# A minibinder against the acidic helical face of Avd

The binder covers a mostly helical surface of Avd, a diversity-generating retroelement protein from Synergistales. Leucine and isoleucine side chains form a nonpolar patch on this surface, with many aspartates and glutamates around it. The binder is an 82-residue miniprotein that meets the site with helices 1 and 4. All structures and binding effects described here are predicted by computation, and none has been measured.

Target sequence: MAPLLLQDKLRRLSAYQRGTLLQFPRTERHSLCQDIRLTTRNLQRLVSRCKKRYYKKTTLEDLDIELDLLRELVSESFESKLINVHKYEVWSRYINEIGKMIGGWIRSTKNSG

Starting binder sequence: MSKEEKIEKLIRKILVIFLRNRAEELDKNSPEYKMYKAVVEDLESGKGSLIDEIVKEVENSDDPAARRAIKLARKLLKKLKQ

Computed backbone of the complex, before any changes:
Amino acid sequence: MAPLLLQDKLRRLSAYQRGTLLQFPRTERHSLCQDIRLTTRNLQRLVSRCKKRYYKKTTLEDLDIELDLLRELVSESFESKLINVHKYEVWSRYINEIGKMIGGWIRSTKNSG
Amino acid sequence: MSKEEKIEKLIRKILVIFLRNRAEELDKNSPEYKMYKAVVEDLESGKGSLIDEIVKEVENSDDPAARRAIKLARKLLKKLKQ
């Protein structure tokens, strides 16, 4: 089931992020860290909305946008030297896997007609 | 593609989706629908003459996801241009 797999992957991403964000300096707690946490929370909310029997195609598009925002925040963290290349690659892998699931879900809803 | 270009493309994507959502509630024969469709086509072609006006419409809308997305994307872009 695509929604259950996506929700599980998001839980794993969130756990990875909590450990990684603890290593960010305190000066980032009310800026980049907060933006990352809020973006991930929004991803979780959007996935829950997509699981409901009635949802709009635009909810999946909003989910895709929110993931792109997270990707750019992770890129900013790397360019600001807040994470090393290994953490950037692991974090990006989570994001890419989720993106493939979202893309597949979007394609399946277009073909339901 | 540069980080700046990626964020500018993301801003355009946010605006396109916002306008399409609003257009879905309109009569396809209405002047409002036709205007939204034309603006979407301009955004998708890379034109940006109305971006600031559309951002204001997003910021004043009752769509909290779009408001947050555009606010964050613009914050990221502003940091790069400083």
């Amino acid at each position: 089931m695509a929604p259950l797999l996506l929700q599980d992957k998001l839980r794993r991403l969130s756990a990875y992020q909590r450990g990684t964000l603890l290593q960010f300096p305190r000066t980032e707690r009310h800026s980049l860290c907060q933006d990352i946490r809020l973006t991930t929370r929004n991803l979780q909310r959007l996935v829950s909305r997509c699981k409901k029997r009635y949802y709009k195609k635009t909810t999946l598009e909003d989910l895709d946008i929110e993931l792109d925002l997270l990707r750019e925040l992770v890129s900013e963290s790397f360019e600001s030297k807040l994470i090393n290349v290994h953490k950037y690659e692991v974090w990006s892998r989570y994001i890419n896997e989720i993106g493939k699931m979202i893309g597949g879900w979007i394609r399946s809803t277009k073909n339901s007609g | 593609m540069s980080k700046e270009e990626k964020i500018e493309k993301l801003i355009r994507k946010i605006l396109v989706i916002f306008l399409r959502n609003r257009a879905e509630e309109l009569d396809k024969n209405s002047p409002e629908y036709k205007m939204y469709k034309a603006v979407v086509e301009d955004l998708e072609s890379g034109k940006g003459s109305l971006i600031d006006e559309i951002v204001k419409e997003v910021e004043n809308s009752d769509d909290p996801a779009a408001r947050r997305a555009i606010k964050l994307a613009r914050k990221l872009l502003k940091k790069l241009k400083q």

On helix 1 of the starting binder, I7, L10, I14 and I17 lie along the target helix that carries E61, I65, D68, L69 and E72, while binder K13 pairs with target D64 and D68. On helix 4, L72 and L76 meet target L73, and binder R68 and K75 form salt bridges with target E66 and D35, respectively.

Every substitution is in the binder. Each mutant is made from the best design so far, called the parent, and compared with it.

## Helix 4 and the target's leucines

A69I is predicted to bind far worse than the starting design. Binder A69 only grazes target I65 and L69, and with isoleucine there the binder can no longer be placed reliably. A light contact can suggest room to fill, but the likely reading is that the helices sit too close here for a large branched side chain.

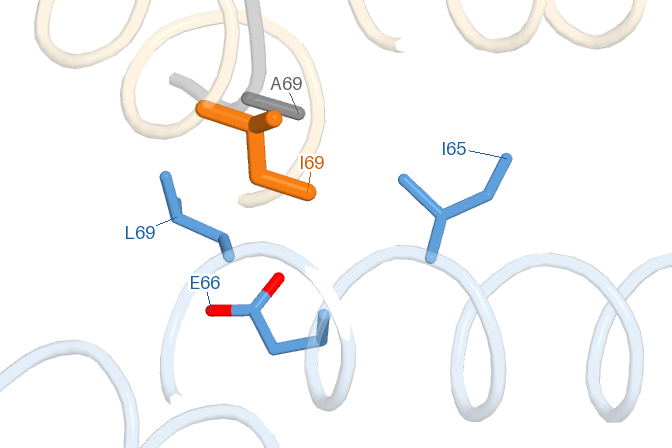
A69I beside target I65, E66 and L69, with the old side chain in gray, the new one in orange and target residues in blue. These views use one predicted model apiece and draw its polar contacts as dashes; only those that persist from model to model count as bonds in the text.

With K79R, predicted binding is improved. The lysine has no consistent partner, whereas the arginine forms salt bridges with target E28 and E76, rests against L32 and E76, and hydrogen-bonds to S80. Its broad guanidinium group can donate hydrogen bonds in several directions, which probably suits this cluster of acceptors. Binder R68 loses its hydrogen bond to target T39, but the mutant becomes the parent and K79R is carried forward.

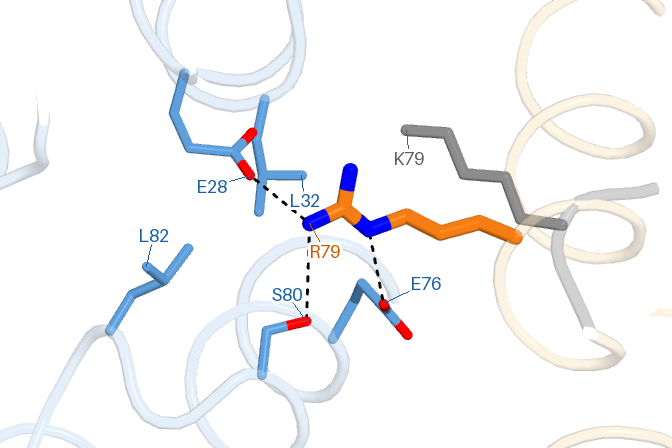
K79R with target E28, L32, E76 and S80.

L76K + R79K ranks far lower. In the parent, binder L76 lies against target E72, L73 and E76, and R79 holds its network around target E28 and E76. The mutant has no dependable binding geometry. Since R79K only restores the starting residue, which is compatible with a defined interface, L76K is the probable cause of that disruption, perhaps because it puts a charge against target L73.

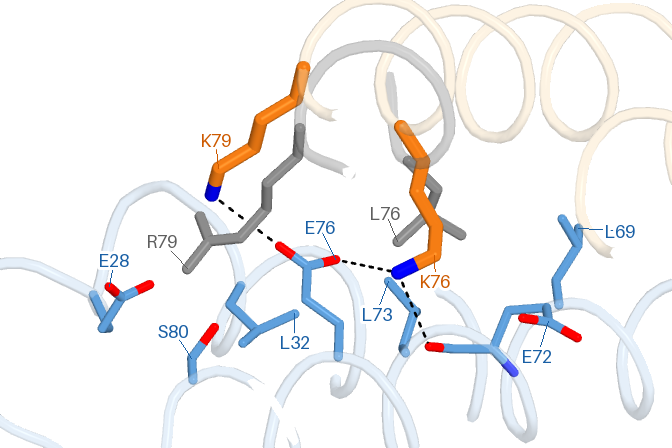
L76K + R79K among target E28, L32, E72, L73, E76 and S80.

## Charged and nonpolar positions on helices 1 and 4

R68M is disfavored by the calculation. The arginine's salt bridge with target E66 gives way to a nonpolar contact between methionine and target L38. Methionine keeps much of the reach and flexibility of arginine, but its packing apparently does not make up for the lost charge pair.

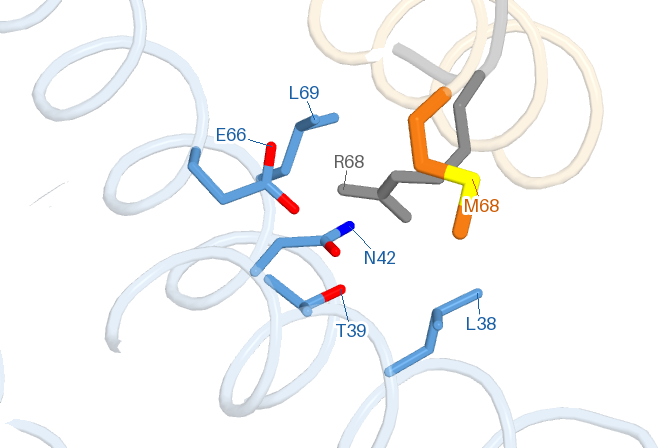
R68M near target L38, T39, N42 and E66.

K13Q reduces predicted binding. Binder K13 forms salt bridges with target D64 and D68 and leans on I65, whereas glutamine merely brushes I65. Farther away, binder L76 loses its contact with target E76. The neighboring aspartates seem to call for a positive charge, which a neutral amide cannot supply.

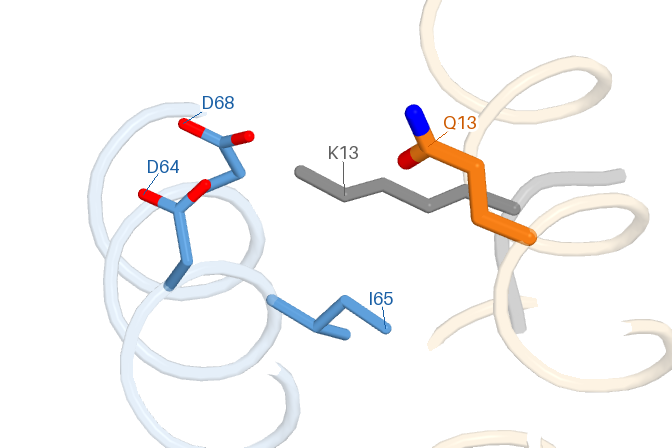
K13Q facing target D64, I65 and D68.

For I17T + R68L, the modelled interface deteriorates sharply. The parent's I17 sits against target E61 and I65, and its R68 pairs with target E66. The mutant shortens a nonpolar side chain and removes a charge, and no trustworthy arrangement of the complex emerges. This mutant alone cannot divide the effect between the substitutions.

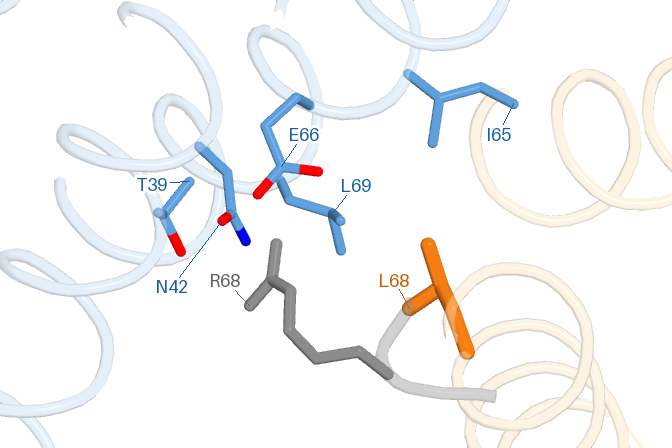
R68L from I17T + R68L, overlaid on the parent's pose, with target T39, N42 and E66.

R68L on its own ranks far below the parent. The salt bridge to target E66 is no longer possible and the binder's placement is again uncertain, so R68L suffices to account for the previous result, leaving the effect of I17T unknown. Both leucine and methionine remove the charge. Leucine may fare worse because its shorter, branched side chain adapts less readily to the site.

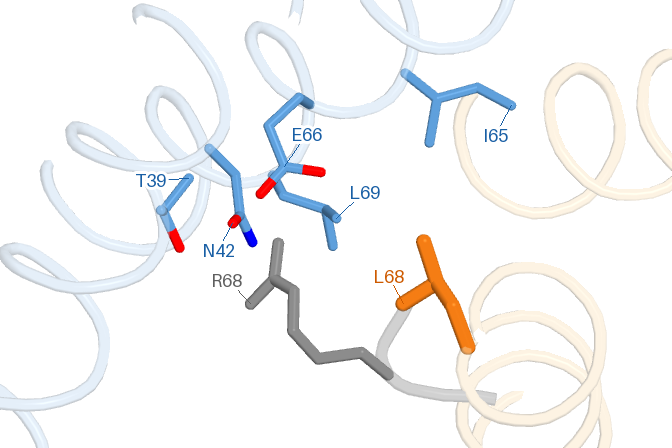
The single substitution R68L, overlaid on the parent's pose, with target T39, N42, I65, E66 and L69.

The calculation strongly disfavors I14H + R79Y. In the parent, binder I14 covers target I65 and binder R79 pairs with target E28 and E76, but the mutant's model is too uncertain to assign contacts. Histidine brings a polar ring to a nonpolar contact, and tyrosine cannot form arginine's salt bridges. Either change, or both, could be responsible.

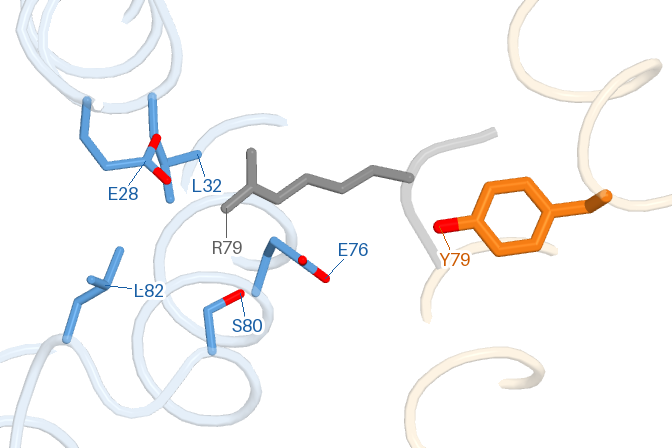
R79Y from I14H + R79Y, superposed on the parent's pose, with target E28, L32, E76 and S80.

K75H leaves predicted binding essentially unchanged. The lysine forms a salt bridge with target D35, which the histidine only just reaches. That pair apparently contributes little, perhaps because water competes for its charges, so a salt bridge in a model need not be an important one. The parent keeps K75.

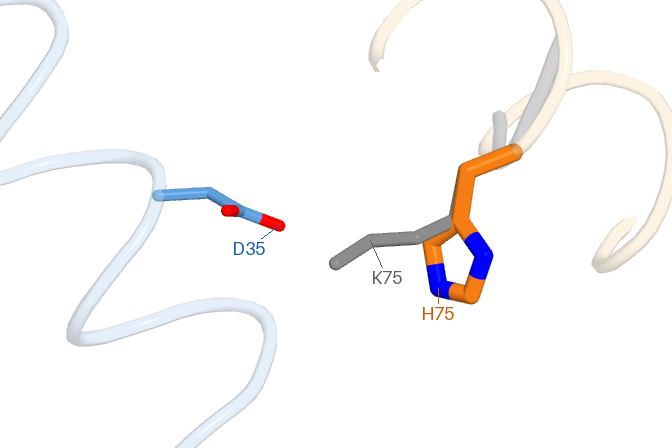
K75H next to target D35.

With A73H, predicted binding is greatly reduced. Binder A73 makes only glancing contact with target L69, and the histidine mutant has no well-defined position on the target. Position 73 lies one helical turn from binder A69, and it probably also has too little room for a bulky side chain, particularly a polar one.

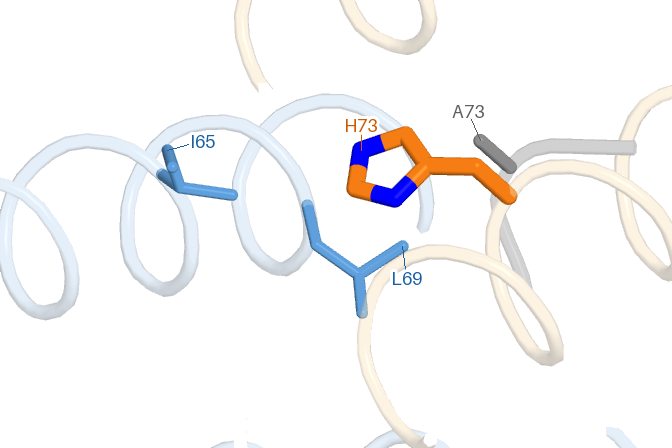
A73H alongside target I65 and L69.

## The N-terminal end of helix 1

K3R is predicted to bind far better. The parent's lysine touches and hydrogen-bonds to target S75 and forms a salt bridge with E76. Arginine keeps that salt bridge and trades the S75 contacts for packing against target E76 and E79. Its longer side chain and flat charged group may fit these glutamates better, although the modest change in contacts does not fully explain so large a gain. The new parent carries K3R + K79R.

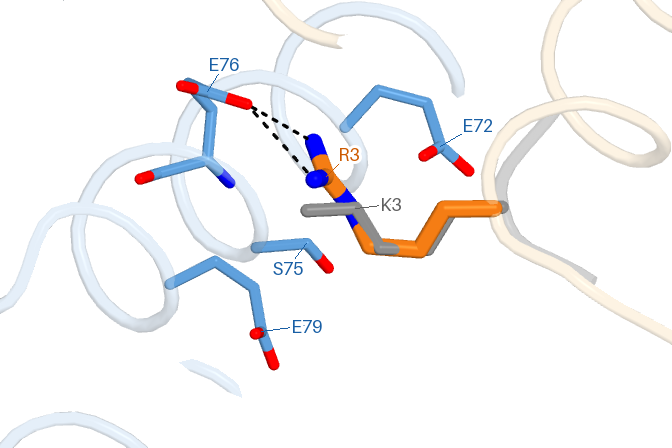
K3R with target E72, S75, E76 and E79.

I7F ranks lower than this parent. Isoleucine and phenylalanine both rest on target E72, so the larger ring finds no new partner. At the other end of the helix, binder N21 gains a hydrogen bond to target E61, and binder E24 a salt bridge with target K57. These contacts do not explain the decline.

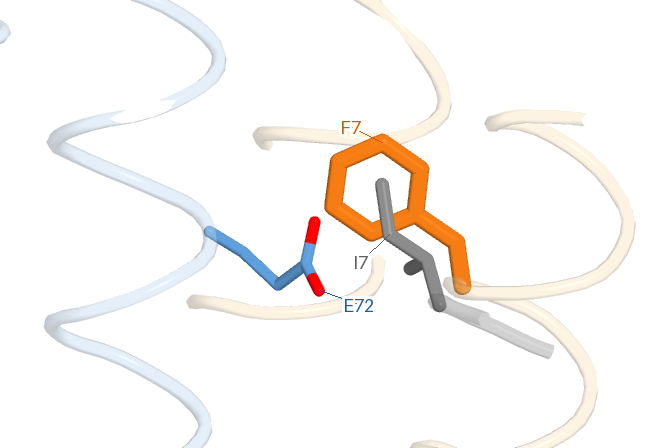
I7F against target E72.

## The nonpolar patch and its acidic rim

R68Q + A69L makes the modelled interface deteriorate severely. In the parent, binder R68 touches target N42 and pairs with E66, while binder A69 sits lightly by target I65 and L69. The mutant cannot be positioned with confidence. Losing the charge at 68 and adding bulk at 69 each resemble an earlier disfavored change, but their effects are not separated here.

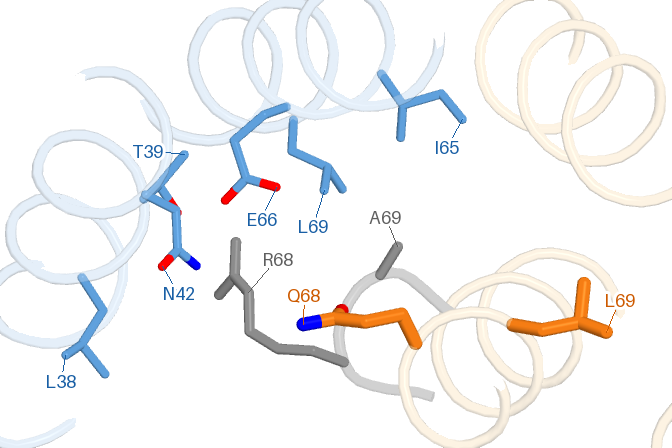
R68Q + A69L, overlaid on the parent's pose, with target N42, I65, E66 and L69.

I7N + R79I is predicted to bind much worse. The binder adopts a different pose, in which N7 hydrogen-bonds to target D62, well away from target E72 where I7 rests. Binder I79 keeps none of the arginine's contacts with target E28, L32, E76 and S80. The new hydrogen bond belongs to a rearranged complex and is no evidence that asparagine suits the original site. Neither substitution can be singled out as the cause.

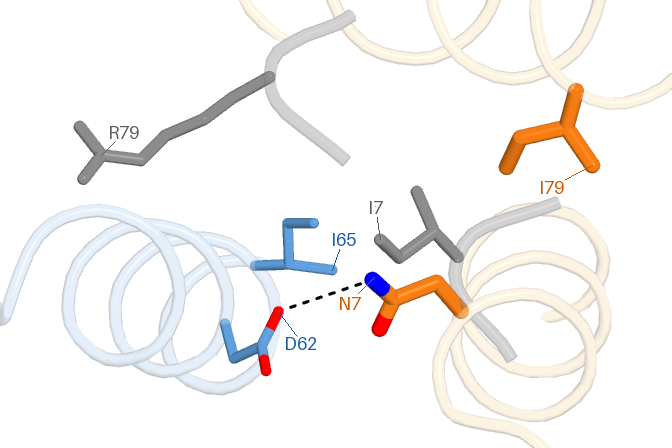
I7N + R79I, with the parent binder laid onto the new pose, near target D62 and I65.

K13L + L72I is heavily disfavored by the calculation. The parent's K13 pairs with target D64 and D68 and touches I65, and its L72 nestles among target D35, L69 and L73. No reliable complex is predicted for the mutant. Leucine at 13 removes the charge, as glutamine does, while isoleucine at 72 moves a branch closer to the backbone and may upset the packing. The share due to each is unknown.

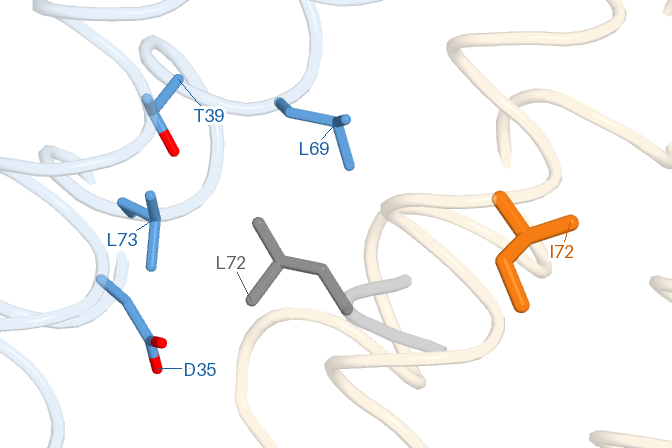
L72I from K13L + L72I, superposed on the parent's pose, with target D35, T39, L69 and L73.

With I17K + A66K, the modelled interface improves. Binder K17 keeps the isoleucine's contacts with target E61 and I65, plausibly through its hydrocarbon stem. Where A66 has no regular partner, K66 forms a salt bridge with target D62 and lies against I65. Binder E24 also pairs with target K57 and binder A65 meets target D62, although binder D63 now sits near the like charge of D62.

The new contacts make K66 a tempting explanation, and extra positive charge should suit this acidic area, but neither substitution is tested alone. Both are carried into the new parent.

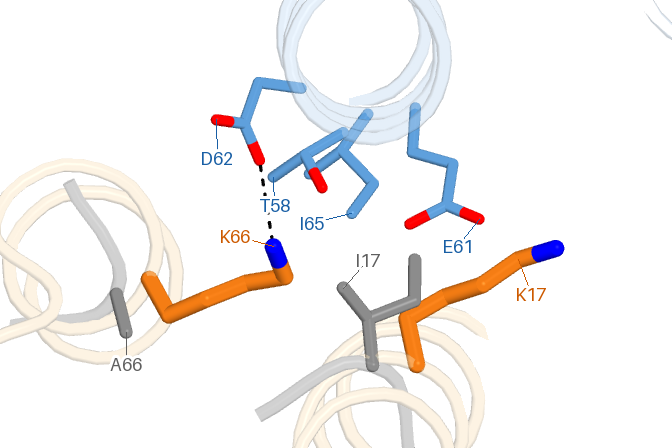
I17K + A66K with target T58, E61, D62 and I65.

A69V reduces predicted binding. Valine makes firmer contact with target L69, where alanine only skims I65 and L69. Binder K13 gains contact with target I65, and binder K17 forms salt bridges with target E61 and D62. Meanwhile, binder E24 loses its bridge to target K57, and binder D63 and A65 no longer lie against target D62. This redistribution suggests that even modest bulk at 69 shifts how the helices sit, consistent with the larger losses in mutants carrying isoleucine or leucine there. The parent keeps A69.

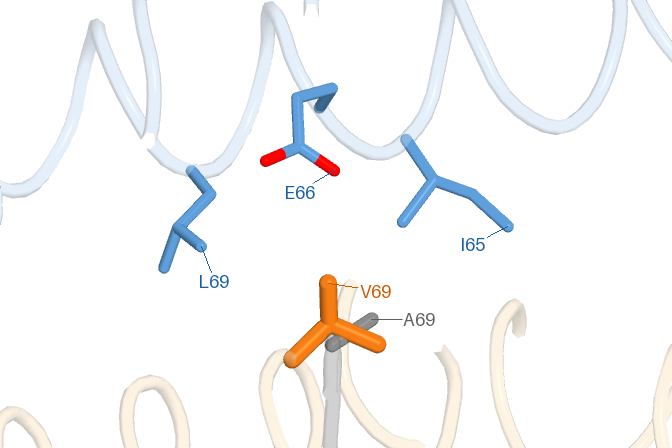
A69V beside target I65, E66 and L69.

## The whole interface

The best design is K3R + I17K + A66K + K79R. It ranks far higher than the starting binder, and its interface is predicted with confidence.

Final binder sequence: MSREEKIEKLIRKILVKFLRNRAEELDKNSPEYKMYKAVVEDLESGKGSLIDEIVKEVENSDDPAKRRAIKLARKLLKRLKQ

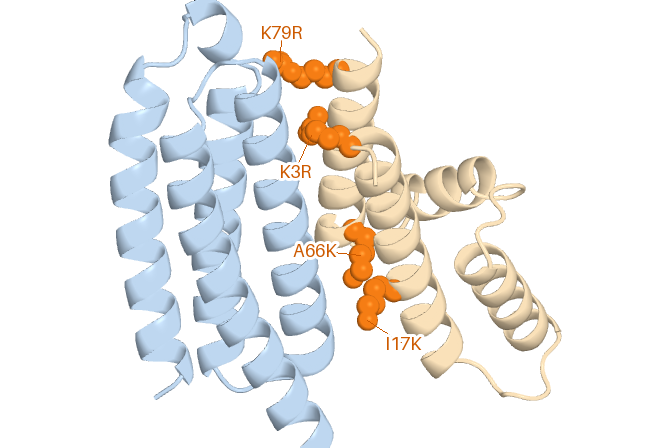
The final complex, with the target in pale blue, the binder in pale orange and the side chains of K3R + I17K + A66K + K79R as orange spheres.

The predictions favor a closely fitted nonpolar center bordered by positive side chains. Binder L10, I14, L72 and L76 cover the patch formed by target I65, L69 and L73, and binder I7 rests on target E72. Keeping these aliphatic residues is the best-supported choice, though L10 is untested and I14, L72 and L76 are changed only in double mutants. Alanine is favored at binder positions 69 and 73 over every larger residue tried.

Around the rim, the calculation favors arginine over lysine at binder positions 3 and 79, both of which engage target E76. It also favors lysine at 13 for target D64 and D68, and arginine at 68 for target E66. Lysines at 17 and 66 are favored as a pair near target E61 and D62, while binder position 75 tolerates histidine.

The changes to avoid, on these predictions, are added bulk at binder positions 69 and 73, phenylalanine at 7, polar or charged groups at 14 and 76, and neutral replacements for K13, R68 or R79.